A tryptophan on one of the target's helices is the landmark of this site, with leucines, an aspartate and nearby loops around it. The target is a phage head protein from an unclassified Pseudomonas, possibly a single domain of it, and the binder is a 74-residue helical miniprotein. None of these binders was made or tested, so every structure and binding effect here is computed.

Target sequence: MQSPPCRRWLASHDPFWPRIDLTTLRHALDLCPSVSDVRLELATRVAVDHVAQDLAHWRKVLREQGYRYLEDLPVATDKQPGLACTYLRAVQVQTRQLLQRGFDSAAEVSHE

Starting binder sequence: MSEEIEEITFFIGLILVLRIMLADLSDDEDEERRALEKFKKEAIKAPDDKKERRKIFKKYRKTFKEIKKKIDKQ

This is the structural model for those sequences.
Amino acid sequence: MQSPPCRRWLASHDPFWPRIDLTTLRHALDLCPSVSDVRLELATRVAVDHVAQDLAHWRKVLREQGYRYLEDLPVATDKQPGLACTYLRAVQVQTRQLLQRGFDSAAEVSHE
Amino acid sequence: MSEEIEEITFFIGLILVLRIMLADLSDDEDEERRALEKFKKEAIKAPDDKKERRKIFKKYRKTFKEIKKKIDKQ
């Protein structure tokens, strides 16, 4: 393997949120090689900000009760994946949308 | 685990699931998009009143579990 070393953990400005593995994210999004690491990182930072903003009030409530990390939240049953997985999925779909606005313009023209 | 934490966990999960569902809508699903956006805004602003929070939680708990199960299978 001749790729540069993986070094892309994107930390949120608030440590409550799980870090994002940008290498895993690139694979999950199946990105064209023309999408640069810089563009992916920027889109992901915006996506994290959007998701975290929707949850900011709930984060503050949890912090007042002593919860430091999203992963610290108890699940209602052991049969459910934890919220960290759902958070990562929400970031993934938001990142895909942000990247598509710049690279999906040809698809929108060909729609009709 | 207190009932309050269970409710807060539910609302966080609900907001995340609604974001995932919204991202999956096509451009011609404006009515569904509008309804999901309204629901998400209500979950974001859920009242500080514990009775109102609990009422919303009880109303949507089953629906949320079914939606999350679908999303987790993707």

That tryptophan is target W58. Binder helix 1 runs past it, from target P74 at one end to V93 at the other, while helix 2 reaches target D54. All mutations are in the binder. Each mutant is built on and compared with the reference, meaning the best design so far.

## Mutant 1

How does I12M affect complex formation with the target?

Prediction: Complex formation is favoured. Binder I12, midway along helix 1, lies against target L55, W58 and L83. Methionine keeps these partners and also reaches target W17 and L62, suggesting that a longer, flexible chain fills this hydrophobic pocket more completely. I12M enters the reference.

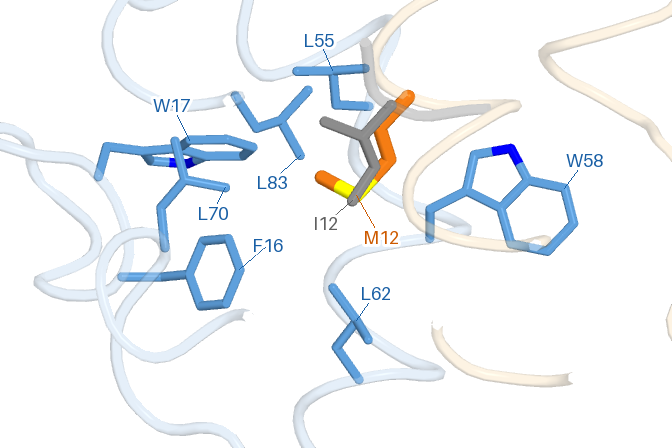
I12M among target W17, L55, W58, L62 and L83, with the old side chain gray, the new one orange and target residues blue. Throughout, dashed lines are the polar contacts of just the one model drawn; some don't hold up in repeat predictions, and the text doesn't count them.

## Mutant 2

Would the T9I/A43M/P47K mutant bind better or worse than the reference?

Prediction: Better. In helix 1, I9 trades threonine's contact with target L83 for L73 and P74, nonpolar partners suited to isoleucine. Loop residue K47 lies against target H57 and W58, where proline only grazed W58. M43 loses alanine's backbone hydrogen bond to W58. The added packing may outweigh that loss, though no mutation can be credited individually. All three are carried forward.

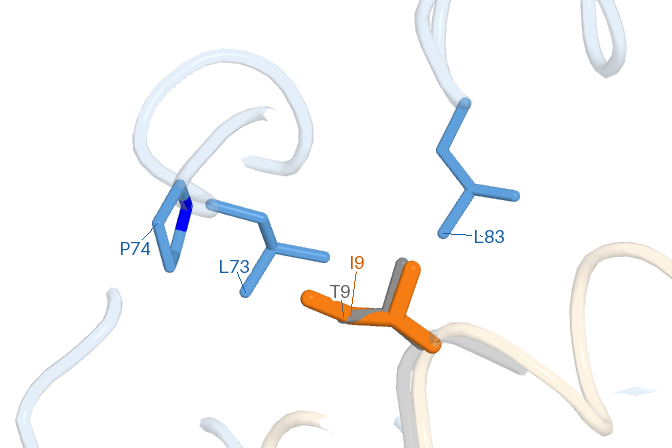
T9I beside target L73, P74 and L83.

## Mutant 3

True or false: I8R/I15L/D48N makes the binder weaker.

Prediction: True, it weakens. R8 brings charge to the nonpolar patch at target W58 and V61 and loses isoleucine's contact with L62. Loop residue N48 gives up aspartate's hydrogen bond to target H57, and L15 no longer touches target D54. The first two changes look costliest, but their effects are not separated.

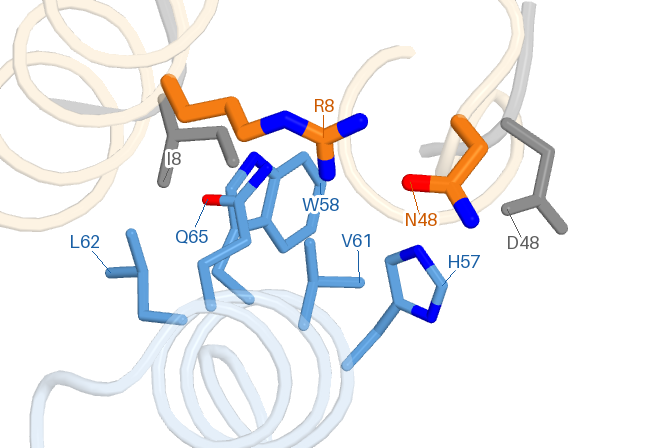
I8R and D48N near target H57, W58, V61 and L62.

## Mutant 4

What is the likely effect of M21L/A23G/D24Q?

Prediction: Likely no real change. Position 21 has no lasting target contact either way, and Q24 only brushes target R89. G23 loses most of alanine's packing against target V93 and Q97, so this end of helix 1 seems to contribute little. The reference stands.

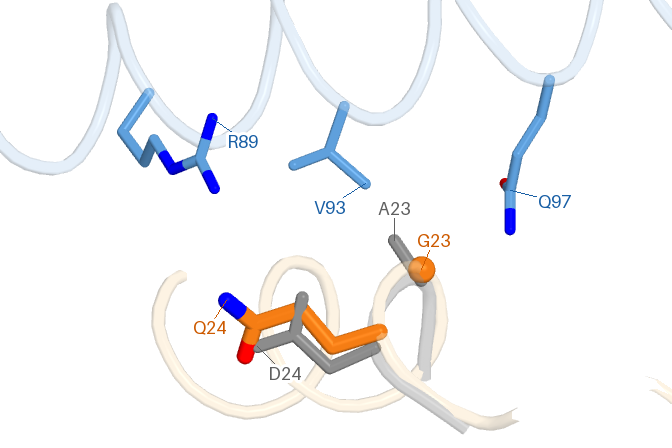
A23G and D24Q near target R89, V93 and Q97.

## Mutant 5

Does E4T/L16I/D27N help, hurt or make no difference?

Prediction: It hurts. Isoleucine branches closer to the backbone than leucine, and at position 16 it loses target A90. T4 drops glutamate's faint contact with target V61 and Q65, while nearby binder M1 loses target P74. Position 27 stays clear of the target. Poorer fit at 16 or a loosened helix start could be responsible.

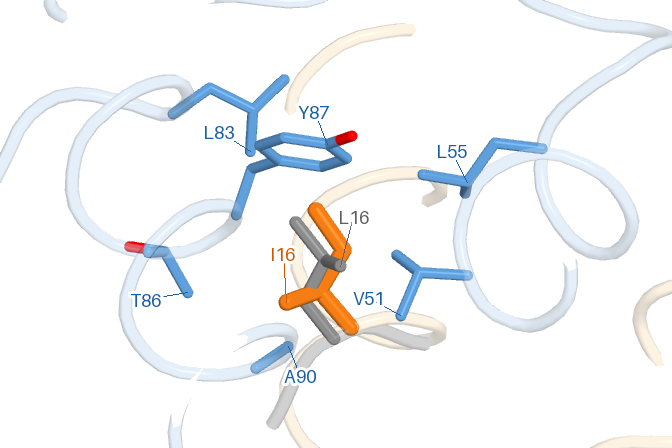
L16I among target L55, L83, T86, Y87 and A90.

## Mutant 6

Would G13M strengthen the binder's grip?

Prediction: No, binding stays roughly where it was. Glycine in helix 1 scarcely meets target L83, whereas methionine rests against G82, L83 and T86. There is evidently room here, but the added contact brings no predicted gain, so the mutation is not kept.

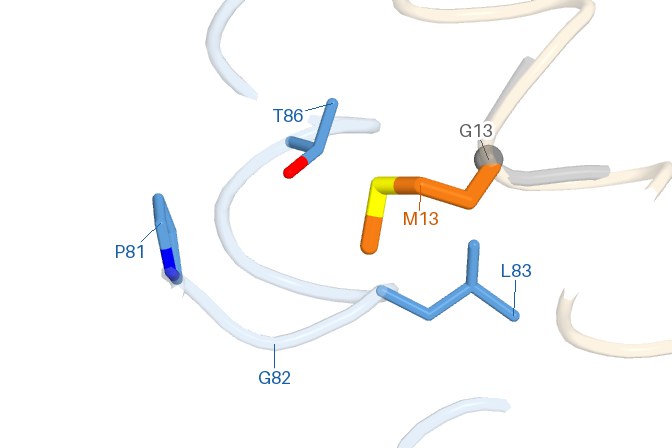
G13M beside target G82, L83 and T86.

## Mutant 7

What does G13Q/K40F/E42A do to complex formation?

Prediction: Complex formation is essentially unaffected. Q13 adds hydrogen bonds to target T86 and the P81 backbone. In helix 2, F40 replaces lysine's salt bridge to target D54 with simple packing, and position 42 remains out of contact. Gain and loss may cancel, or both may be small.

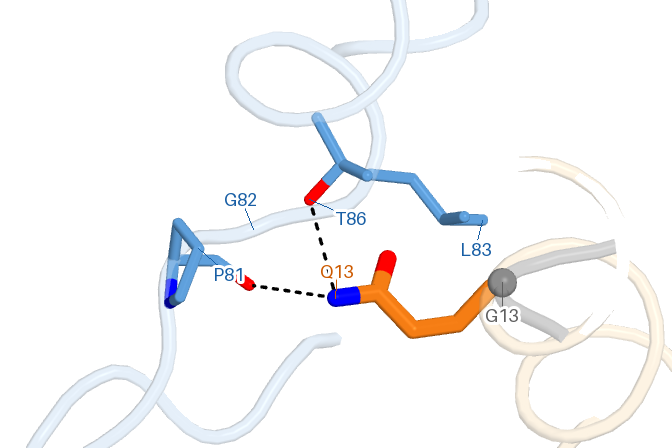
G13Q beside target P81, L83 and T86.

## Mutant 8

Would M12F/I15L/R33H bind better or worse than the reference?

Prediction: Much worse. F12 reaches target F16, L70 and L73 but loses L83, as does binder L16. L15 retains only target L55, and position 33 has no stable contact before or after. A rigid ring may fit poorly where methionine can bend, unsettling its neighbours.

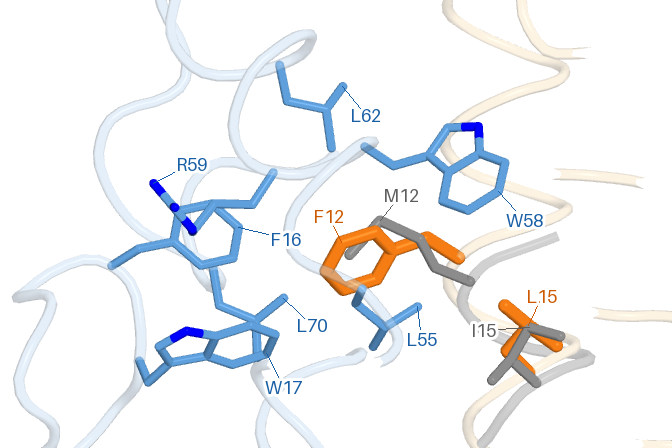
M12F and I15L near target F16, W17, L55, W58, L62 and L70.

## Mutant 9

True or false: E4W/I8S/I15M weakens binding.

Prediction: True, binding is weaker. Small, polar S8 loses target V61, M15 loses target D54 and W58, and W4 finds no lasting partner despite its size. Thinner hydrophobic cover around target W58 is a plausible cause, though each mutation's share is unknown.

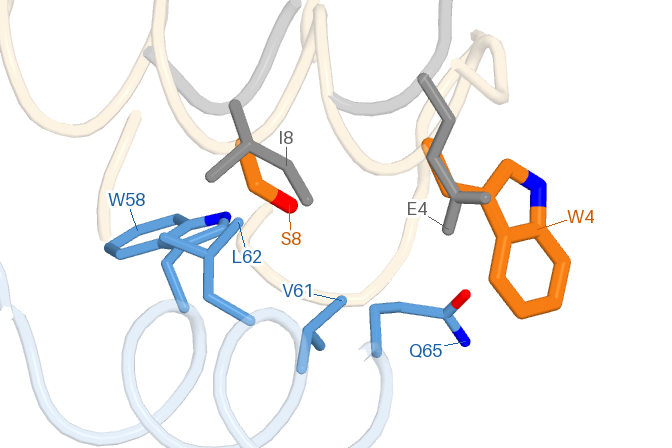
I8S and E4W near target W58, V61, L62 and Q65.

## Mutant 10

What is the likely effect of M12Y/R19N/I20Y?

Prediction: Likely a large loss in binding. Y12 gains target F16 but loses L83, and brings a hydroxyl into a hydrophobic pocket. Binder R19 makes a salt bridge to target D54 and hydrogen bonds to Q94 and the H50 backbone; the shorter asparagine manages only a hydrogen bond to D54. Y20 adds target V93. Both the ring at 12 and the dismantled polar network are suspects.

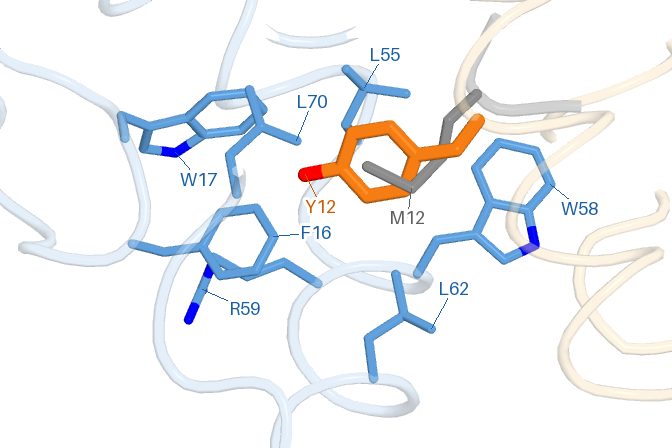
M12Y among target F16, W17, L55, W58 and L62.

## Mutant 11

Does M1F/I15E/L16W help, hurt or make no difference?

Prediction: It hurts badly. E15 replaces nonpolar packing with a negative charge beside target D54, also negative. Bulky W16 reaches beyond leucine's partners to target W17, V51 and L70, while F1 exchanges target A76 for Y67. The whole binder shifts, consistent with repulsion, crowding or both.

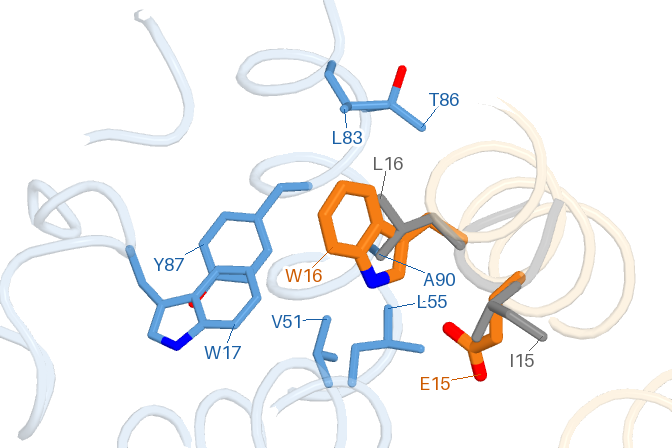
L16W and I15E near target W17, V51, L55, L83 and Y87.

## Mutant 12

Would F11E tighten the binder's hold?

Prediction: No, it weakens the grip. Binder F11 rests against target W58. Glutamate still touches that ring and even forms a hydrogen bond to it, but binder I15 and I44 lose contact with target D54. This lone mutation suggests that W58 is better served by a nonpolar partner than by an acidic one.

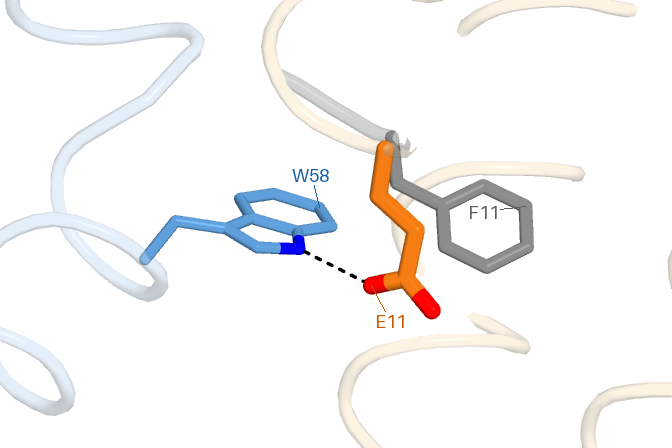
F11E beside target W58.

## Mutant 13

How does I5L/G13S/A23G affect complex formation?

Prediction: Complex formation is about as favourable as before. L5 loses target L62 and Q65 but keeps Y67 and P74, which may be enough near the helix start. Like glycine, S13 only skims target L83, and G23 again withdraws from target V93 and Q97. The reference stays.

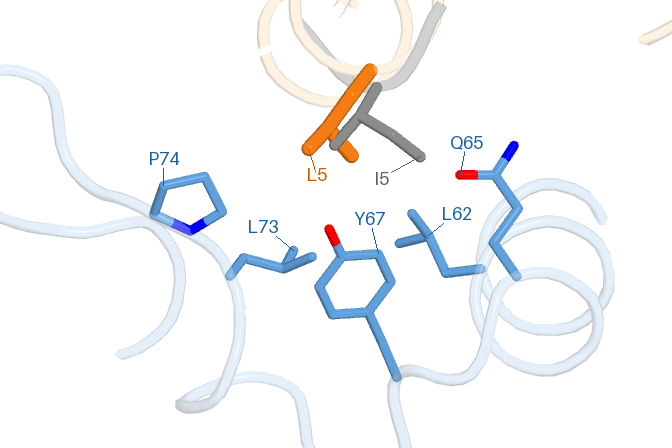
I5L near target L62, Q65, Y67 and P74.

## Mutant 14

Would I5M/A23L/I44P bind better or worse than the reference?

Prediction: Far worse. M5 loses only target Q65, L23 loses target V93 and Q97, and P44 moves from target D54 to H57. Similar losses at 5 and 23 are tolerated in mutant 13, so suspicion falls on proline distorting helix 2, though leucine may also be too large at 23.

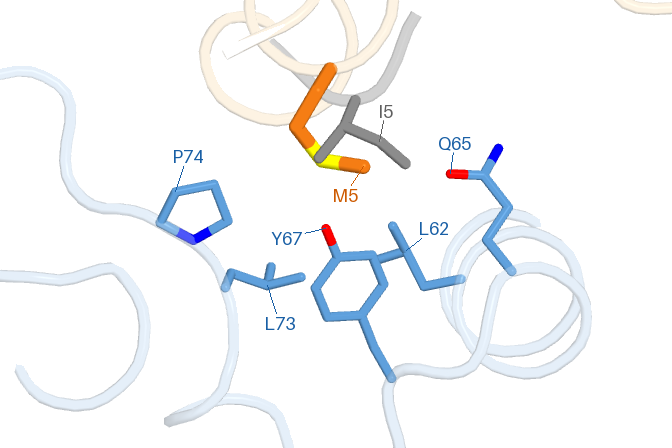
I5M near target L62, Q65, Y67 and P74.

## Mutant 15

True or false: I15L makes the binder weaker.

Prediction: False; binding barely shifts. Leucine gives up target D54 and W58 but keeps L55, which apparently suffices. This points to the accompanying mutations as the cause of the losses in mutants 3 and 8, particularly M12F in the latter. The reference keeps I15.

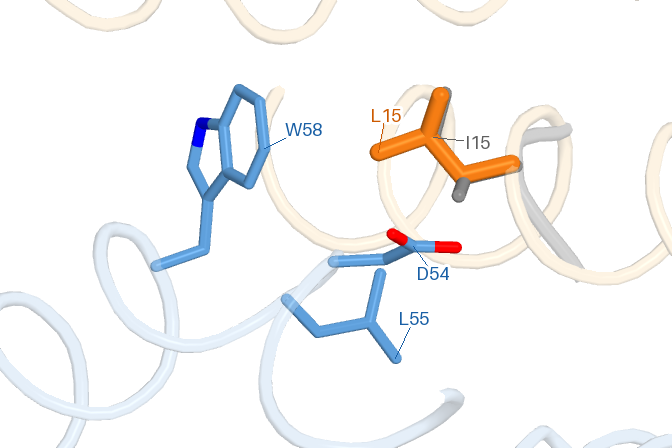
I15L beside target D54, L55 and W58.

## Mutant 16

What is the likely effect of E4P/L16F/K47L?

Prediction: Likely a loss in binding. F16 in the binder keeps leucine's partners and adds target V51, while L47 preserves lysine's contacts with target H57 and W58. P4 has no lasting contact, and binder M1, I5 and I8 lose target P74, Q65 and V61 respectively. The helix start may loosen, or the ring may fit poorly.

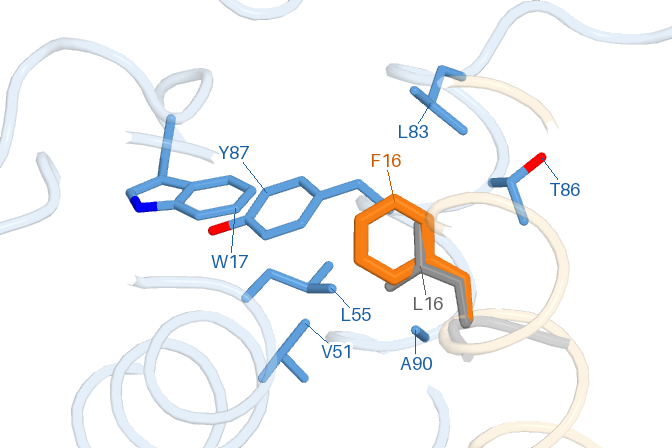
L16F among target V51, L55, L83, T86, Y87 and A90.

## Mutant 17

Does E4N/I8M/L16I help, hurt or make no difference?

Prediction: It hurts. M8 retains isoleucine's partners, but I16 loses target L83 and A90. N4 makes no lasting contact, and binder M1 again loses target P74. As in mutants 5 and 16, positions 4 and 16 change together, so their effects cannot be disentangled.

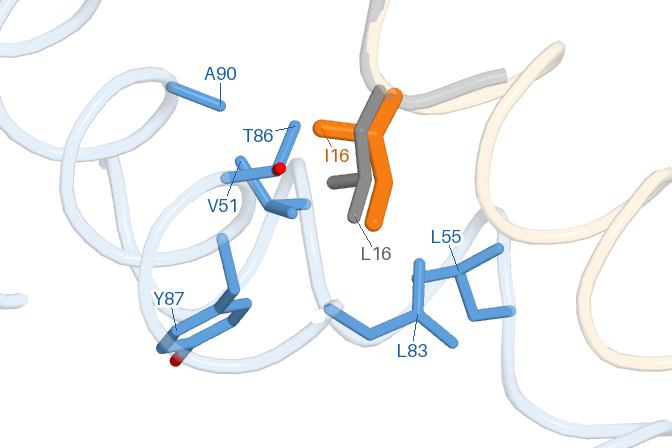
L16I near target L55, L83, T86, Y87 and A90.

## Mutant 18

Would F11M/M12W/K47N strengthen the binder's grip?

Prediction: No, it weakens the grip greatly. M11 still touches target W58, whereas N47 loses it. W12 keeps methionine's partners and extends to target F16, R59, L70 and L73, but binder L16 loses target L83. Every mutant with an aromatic residue at 12 fares much worse, suggesting that rings overfill this pocket, although none is tried alone.

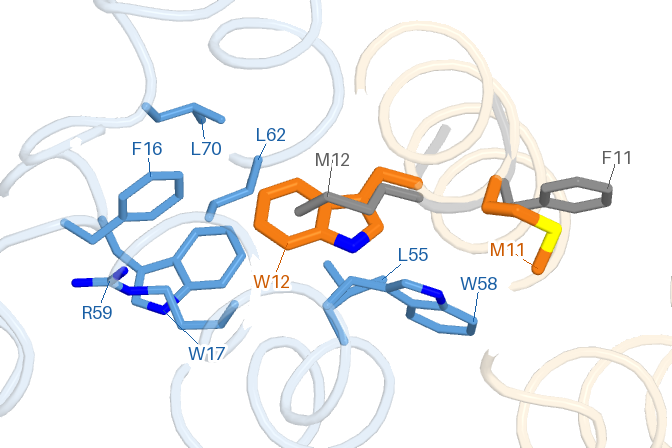
M12W and F11M near target F16, W17, L55, W58, R59 and L70.

## What this target wants

The best design overall is mutant 2, which carries T9I, I12M, A43M and P47K and is predicted to bind better than the starting design.

Final binder sequence: MSEEIEEIIFFMGLILVLRIMLADLSDDEDEERRALEKFKKEMIKAKDDKKERRKIFKKYRKTFKEIKKKIDKQ

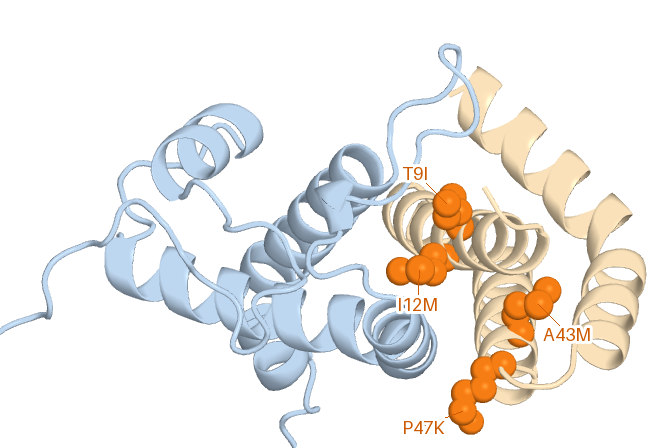
The final complex, with the target pale blue, the binder pale orange and side chains that differ from the start as orange spheres.

The predictions favour a hydrophobic face on binder helix 1, fitted around target L55, W58 and L62. At its centre, position 12 does best with flexible methionine. Beside it, the favoured arrangement has F11 against target W58, nonpolar I8 against V61 and L62, isoleucine or leucine at 15 against L55, and L16 spanning L55 to A90. Binder I5 and I9 extend this face to the target loop around P74.

Polar partners line the edge. Binder R19 links target H50, D54 and Q94, while K47 and D48 meet target H57, though none is tested in isolation. Position 13 accepts varied side chains without predicted gain, and 23 tolerates glycine.

The predictions argue against glutamate at 11 and, from combined mutations, against aromatic rings at 12 or 16, polar residues at 8, negative charge beside target D54 and proline in helix 2. Keeping E4 is prudent, since every mutant replacing it fares worse. Throughout, a fitting shape and charge appear to matter more than touching additional target residues.